Designing a minibinder for a MarR family regulator

The target was a MarR family DNA-binding transcriptional regulator from Bacillota.

Target sequence: MPSSRKGASRKDEEKLTEHNTCDFENEFTMLQCKLVAEHNRFNVEGITSAQYNILDLLATNGAKTTRELADSIHTTLSAISKLTKKLIDKNMITQTRDTHDRRYMYHEITEQGHAFLQKAAISRHGIMNRIRDGLSDDELRQFANLCGKINQSLTGNME

Starting minibinder: NDDDDDDDDEEVKIAQEKVNFMYAQEEMLEITAILYKSGAINEKQVIRLLNLLEKVKKEFEKAVQ

This is the structural model for those sequences.
Amino acid sequence: MPSSRKGASRKDEEKLTEHNTCDFENEFTMLQCKLVAEHNRFNVEGITSAQYNILDLLATNGAKTTRELADSIHTTLSAISKLTKKLIDKNMITQTRDTHDRRYMYHEITEQGHAFLQKAAISRHGIMNRIRDGLSDDELRQFANLCGKINQSLTGNME
Amino acid sequence: NDDDDDDDDEEVKIAQEKVNFMYAQEEMLEITAILYKSGAINEKQVIRLLNLLEKVKKEFEKAVQ
Repeated sequence: MPSSRKGASRKDEEKLTEHNTCDFENEFTMLQCKLVAEHNRFNVEGITSAQYNILDLLATNGAKTTRELADSIHTTLSAISKLTKKLIDKNMITQTRDTHDRRYMYHEITEQGHAFLQKAAISRHGIMNRIRDGLSDDELRQFANLCGKINQSLTGNME
Repeated sequence: NDDDDDDDDEEVKIAQEKVNFMYAQEEMLEITAILYKSGAINEKQVIRLLNLLEKVKKEFEKAVQ
């Protein structure tokens, strides 16, 4: 709707104070912290969010070495080896030595790993569903209106 | 019962925190996209939220190095 892009009058938006700007940024950041905590609590059949992410990377991108996985997550080879050990033990991935360069080990998702991803996807995405269910359409509109007021305040005078 | 060795390991804990943060970032981007598609925010406001997310990401990276 073209009218929505015009938003509230500039005078109304310029009445936001620095206190209101700090409150919004604090709440936005706090929401992010709460999302991190939700992922920290993720555990489906003994698999954490980090292990889920490894499965998802392999399902999407195909076989990966330990280094390629470590690069994708920005972590150490040691951490990846430890995280993948449980996935191997649960038959969700396999390790295969490179036939051309035997120094490299590739991880590949199994059919059981694929089945797990399908089963866990509801839990994995349920966090966003709870967020959407926790806010009404009016509350989402109010959130966006506040973002607009803060944005206008940061680009103009606060009067 | 697979014992909690992985959970106690410092490198594993840091890796898990990084993945958890990455997922939270993706969800904050999804929220931003929902607001934009609904017409509730404009392109300038999207850019400002993206800059805020990037600032938080840099602070997180400093905290876990």

Every structure and binding outcome here was computed, not measured.

Round 1. With M28Y, Q45K and L53G, predicted affinity was far lower than for the starting design, which remained the running best. The binder's Met28 had nestled among target Phe28, Leu31, Gln32 and Leu35, while its Gln45 met target Asn151 and its Leu53 met target Phe28. The variant could not be placed reliably. Crowding one hydrophobic contact and stripping away another may have hurt, but the effects were inseparable.

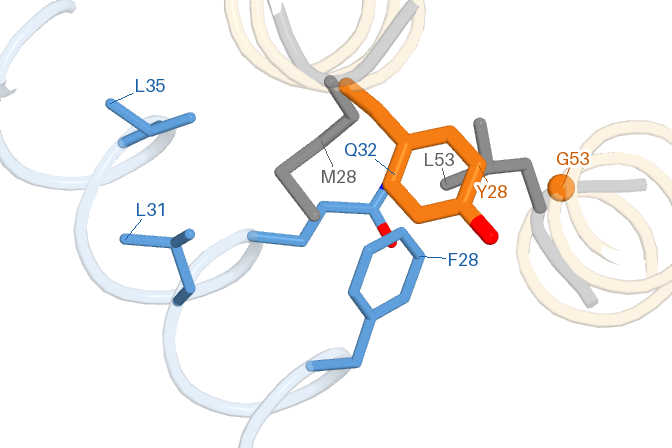
M28Y and L53G overlaid on the earlier pose near target Phe28, Leu31, Gln32 and Leu35, with old side chains gray, new ones orange and target residues blue. Only one of the repeated predictions is pictured each time, with dashes for its possible hydrogen bonds; the discussion ignores those that don't recur across predictions.

Round 2. E11D increased predicted affinity and gave a new running best. Glu11, in the binder's second helix, had touched target Thr76, hydrogen-bonded to Ser78 and formed a salt bridge with Lys82. The shorter aspartate only grazed this patch, while binder Asp8 replaced Asp9 as a partner for target Lys82. These contacts did not readily explain the gain.

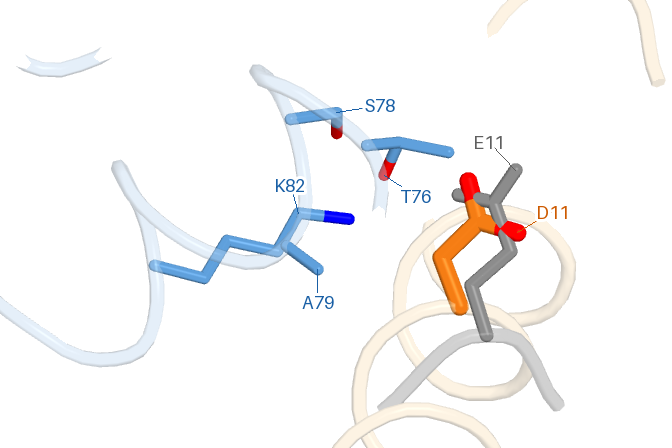
E11D beside target Thr76, Ser78, Ala79 and Lys82.

Round 3. Predicted binding was weaker with A40F. In a binder loop, Ala40 had rested against target Ala144, and phenylalanine also reached Leu140 and Arg141. However, binder Ile31 lost contact with target Leu31, so accommodating the ring may have disturbed packing elsewhere.

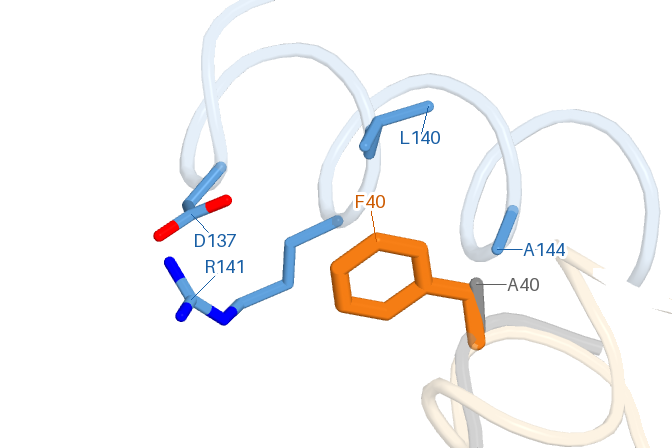
A40F near target Leu140, Arg141 and Ala144, with the old binder overlaid on the new pose.

Round 4. V12E decreased predicted affinity sharply. Both side chains lay against target Lys82 and Leu83, but the nearby positive charge evidently did not make glutamate welcome. Partly burying a carboxylate beside leucine was probably costly. Farther away, binder Ile31 and Ala40 parted from target Met128 and Ala144, respectively.

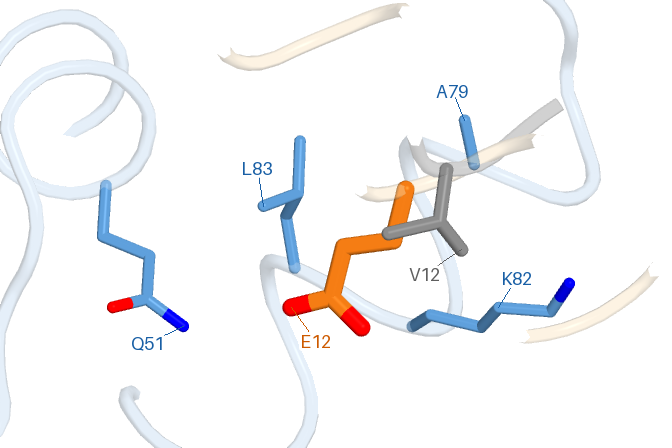
V12E with target Gln51, Ala79, Lys82 and Leu83.

Round 5. Together, M22I, E27Q and E30R made predicted binding much weaker, leaving no dependable model of the complex. Binder Met22 had only skimmed target Asn53, but Glu27 on the same helix had hydrogen-bonded to target His39, and binder Glu30 had formed a salt bridge with target Arg132. Neutralizing one acid and reversing the other's charge plausibly spoiled that match.

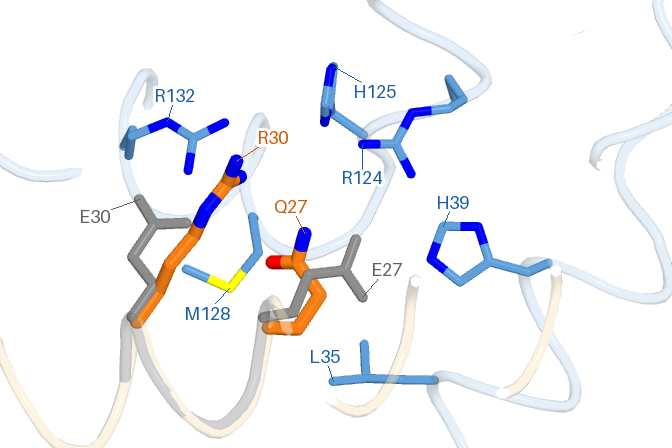
E27Q and E30R overlaid on the earlier pose near target His39, Met128 and Arg132.

Round 6. E30D lowered predicted affinity. Binder Glu30 had leaned on target Met128 while pairing with Arg132, whereas aspartate held no lasting contact. The charge was unchanged, suggesting that this site also needed glutamate's extra reach.

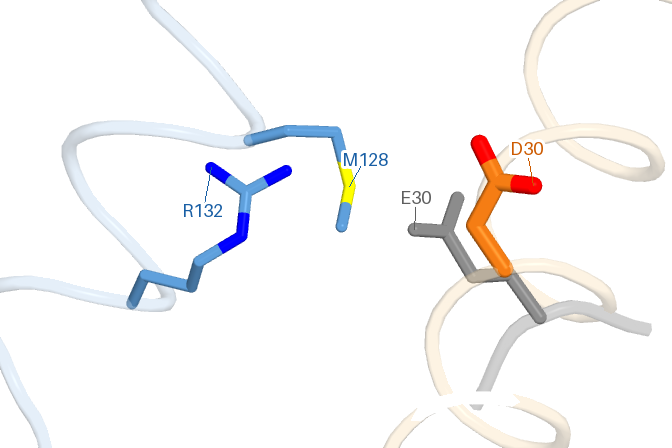
E30D with target Met128 and Arg132.

Round 7. M28F brought a large decrease in predicted affinity. The binder's methionine had fitted against target Phe28, Leu31, Gln32 and Leu35, but with phenylalanine no convincing bound arrangement emerged. Although also hydrophobic, a rigid ring probably could not follow the space that a flexible chain had filled.

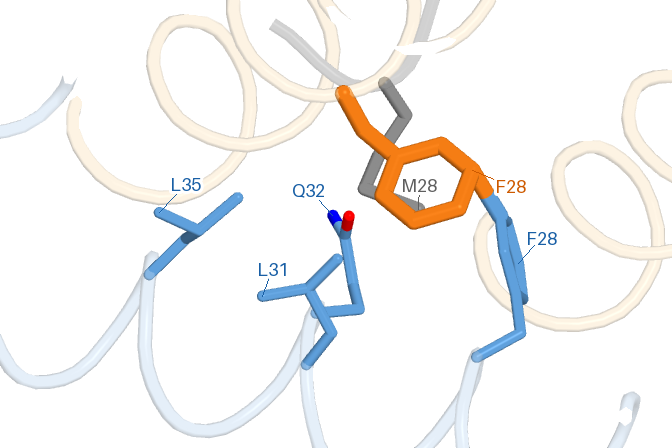
M28F among target Phe28, Leu31, Gln32 and Leu35.

Round 8. Predicted affinity was lower with Q16E. Like binder Gln16, the glutamate hydrogen-bonded to target Thr48 and the backbone of Ala50, but binder Asp8 lost its salt bridge to target Lys82. That loss, or the cost of drawing a charge out of water, may have been responsible.

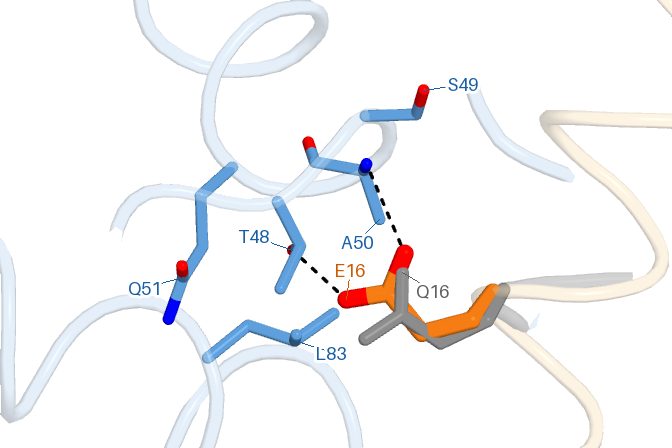
Q16E beside target Thr48, Ser49 and Ala50.

Round 9. Y23T, E27A and L52V greatly weakened predicted binding. Binder Tyr23 had lain against target His39 and Arg124 and hydrogen-bonded to Asn53. Binder Glu27 had engaged target Leu35, His39 and Met128, and binder Leu52 had touched target Glu25 and Phe28. Shrinking all three likely removed too much of the interface, and the binder's placement became uncertain.

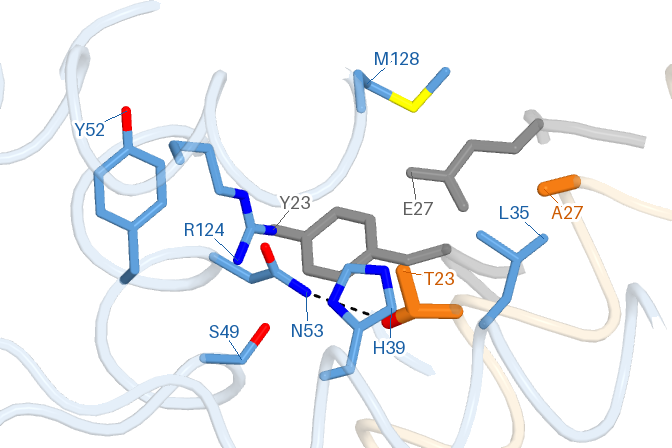
Y23T and E27A near target His39, Asn53, Arg124 and Met128.

Round 10. Predicted affinity decreased steeply with D8E, D11F and E27S. Binder Asp8 had bonded to target Ser78 and Lys82, with binder Asp11 at the edge of the same polar patch. No trustworthy complex remained. Serine was probably too short to replace binder Glu27 at target His39, though the other substitutions could also have hurt.

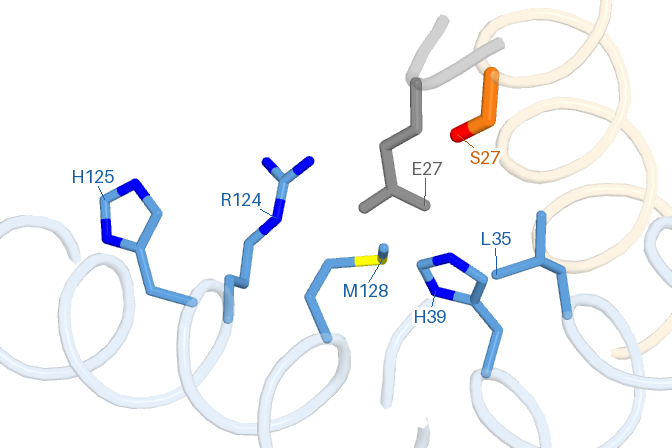
E27S with target Leu35, His39 and Met128.

Round 11. E10P, S38A and V56R made predicted affinity much higher, and all three entered the running best. In the binder's third helix, Val56 had merely brushed target Gln32, whereas the longer arginine rested on Thr29. Binder Ala38 gave up serine's faint contacts around target Leu140, and position 10 stayed off the interface. Binder Asp6 and Asp9 took over from Asp8 at target Lys82. Proline can suit the start of a helix and alanine its body, so the second helix may have been steadied, but no substitution could be credited alone.

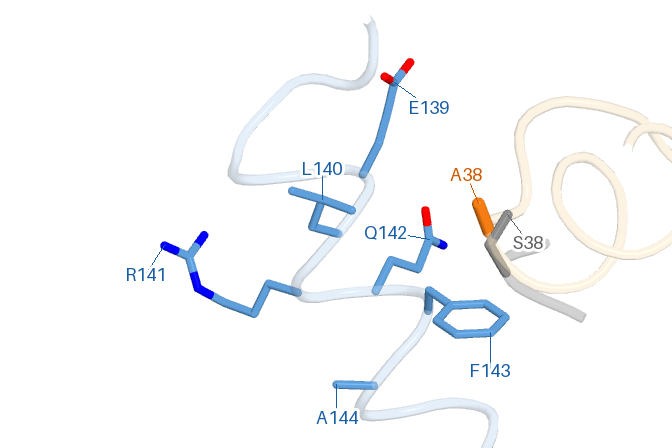
S38A near target Leu140, Arg141 and Ala144.

Round 12. I41P weakened predicted binding. Ile41, in a binder loop, had made no persistent contact, and proline scarcely reached target Ala144. Binder Leu52 even gained contact with target Phe28, so the interface offered little explanation. Proline may have strained the loop.

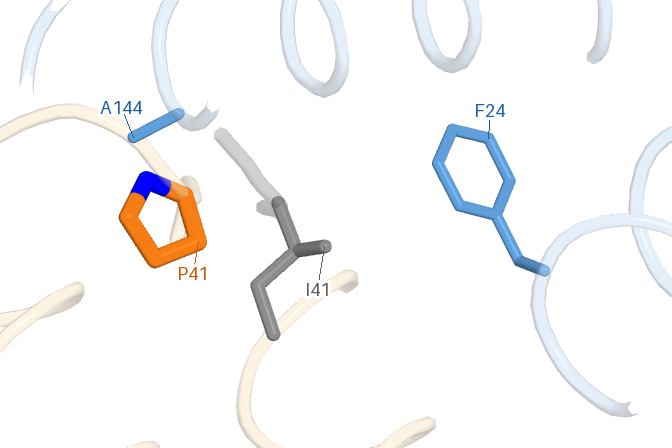
I41P with target Phe24 and Ala144.

Round 13. With V12F, K18A and N20R, predicted affinity was far lower. Binder Phe12 kept valine's contacts with target Lys82 and Leu83 but not Ala79, and binder Ala18 lacked lysine's hydrogen bond to the backbone of target His74. Binder Arg20 preserved asparagine's contacts with target His39 and Asn40. Added bulk, the missing bond or both may have mattered.

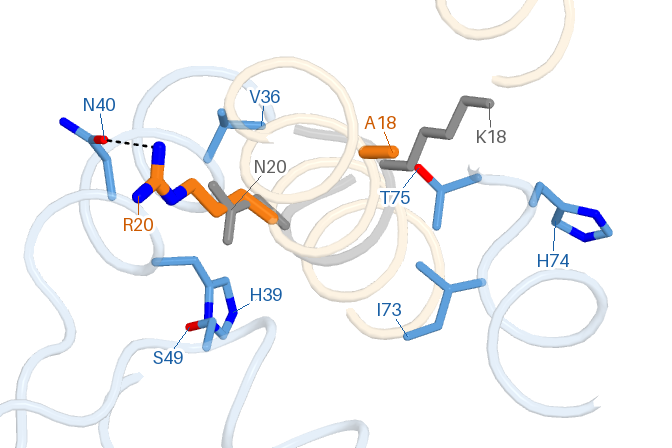
N20R and K18A near target His39, Asn40 and His74.

Round 14. Q25H strengthened predicted binding and joined the running best. Gln25, in the binder's second helix, had hydrogen-bonded to target Gln32, which histidine hardly touched. The contacts therefore left the improvement unexplained.

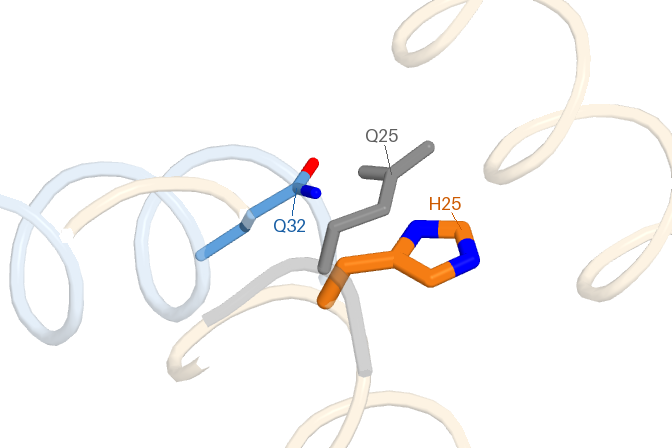
Q25H beside target Gln32.

Round 15. D7Y, Y23I and M28F decreased predicted affinity greatly, and the bound position was unresolved. Binder Asp7 had no regular partner, but isoleucine could not supply the hydrogen bond from binder Tyr23 to target Asn53. M28F had already been very damaging alone and might have accounted for the drop.

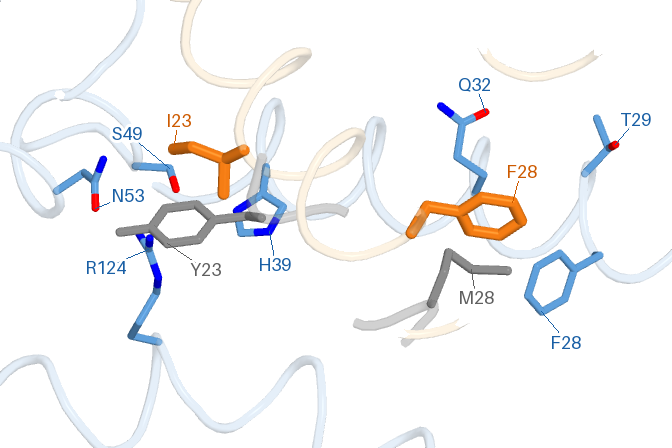
Y23I and M28F with target Phe28, Gln32, His39 and Asn53.

Round 16. Predicted binding was far weaker with M28I. Isoleucine met the same target residues as methionine, namely Phe28, Leu31, Gln32 and Leu35. Taken with the phenylalanine result, this suggested that shape mattered, with a slender, unbranched chain fitting best.

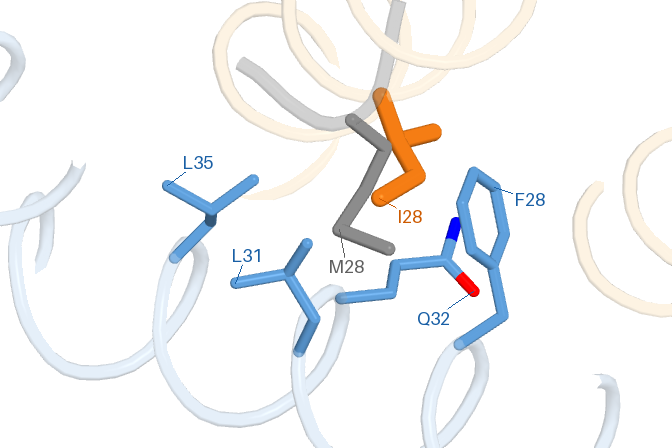
M28I among target Phe28, Leu31, Gln32 and Leu35.

Round 17. A24V made predicted affinity much lower. Binder Ala24 had sat against target Leu35 and Val36, and valine reached Gln32 and His39 as well. But the binder shifted: its Tyr23 lost the hydrogen bond to target Asn53, and its Glu27 and Met28 lost packing against target His39 and Leu35, respectively. The extra methyl groups apparently acted as a wedge.

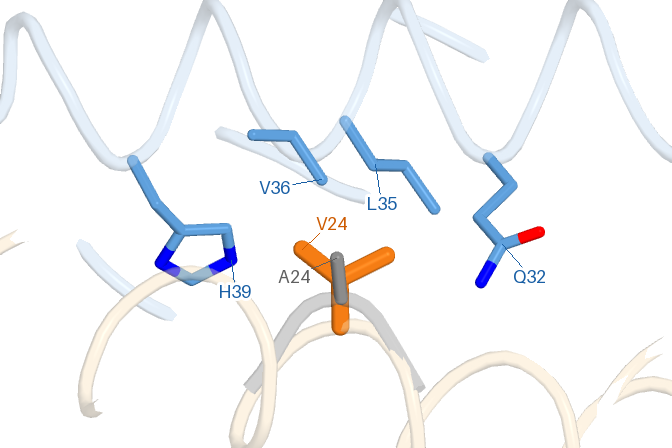
A24V with target Gln32, Leu35, Val36 and His39.

Round 18. D11E, E54K and R56S left predicted affinity essentially unchanged, and the running best stood. Binder Glu11 kept the contacts that aspartate by then made with target Thr76 and added a hydrogen bond to Ser78. Binder Ser56 traded arginine's packing against target Thr29 for a hydrogen bond to Gln32, while binder position 54 stayed clear of the target. The effects may have been small or may have cancelled.

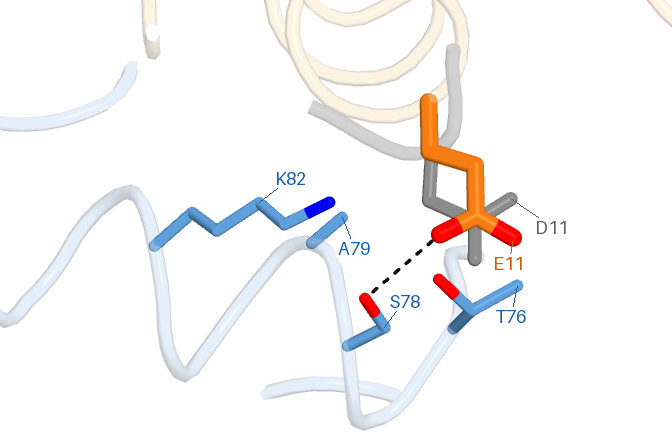
D11E beside target Thr76, Ser78, Ala79 and Lys82.

The best design overall came from round 14. It carried E10P, E11D, Q25H, S38A and V56R, with a confidently modelled interface and far higher predicted affinity than the start.

Final minibinder: NDDDDDDDDPDVKIAQEKVNFMYAHEEMLEITAILYKAGAINEKQVIRLLNLLEKRKKEFEKAVQ

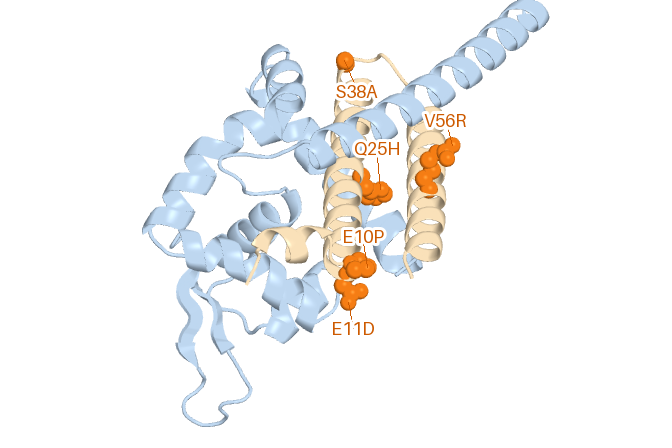
The whole final complex, with the target pale blue, the binder pale orange and side chains that differ from the start as orange spheres.

The predictions favored preserving the central contacts of the binder's second helix. That meant flexible Met28 against target Phe28, Leu31 and Leu35, tiny Ala24 against target Leu35 and Val36, and compact, nonpolar Val12 beside target Leu83. Among the binder's polar residues, they favored neutral Gln16 near target Ala50, and Glu30, an acid long enough to reach target Arg132. Binder Tyr23 and Glu27, hydrogen-bonded to target Asn53 and His39, also looked worth keeping, as did binder Leu53 against target Phe28, though these were only changed in combinations.

Predicted gains came from substitutions outside that core, often without a clear explanation in the contacts. On the binder, the predictions argued against rings or branching at position 28, extra bulk at 24 or 40, negative charge at 12 or 16, a shorter acid at 30 and proline at 41, even where the new side chain touched more of the target.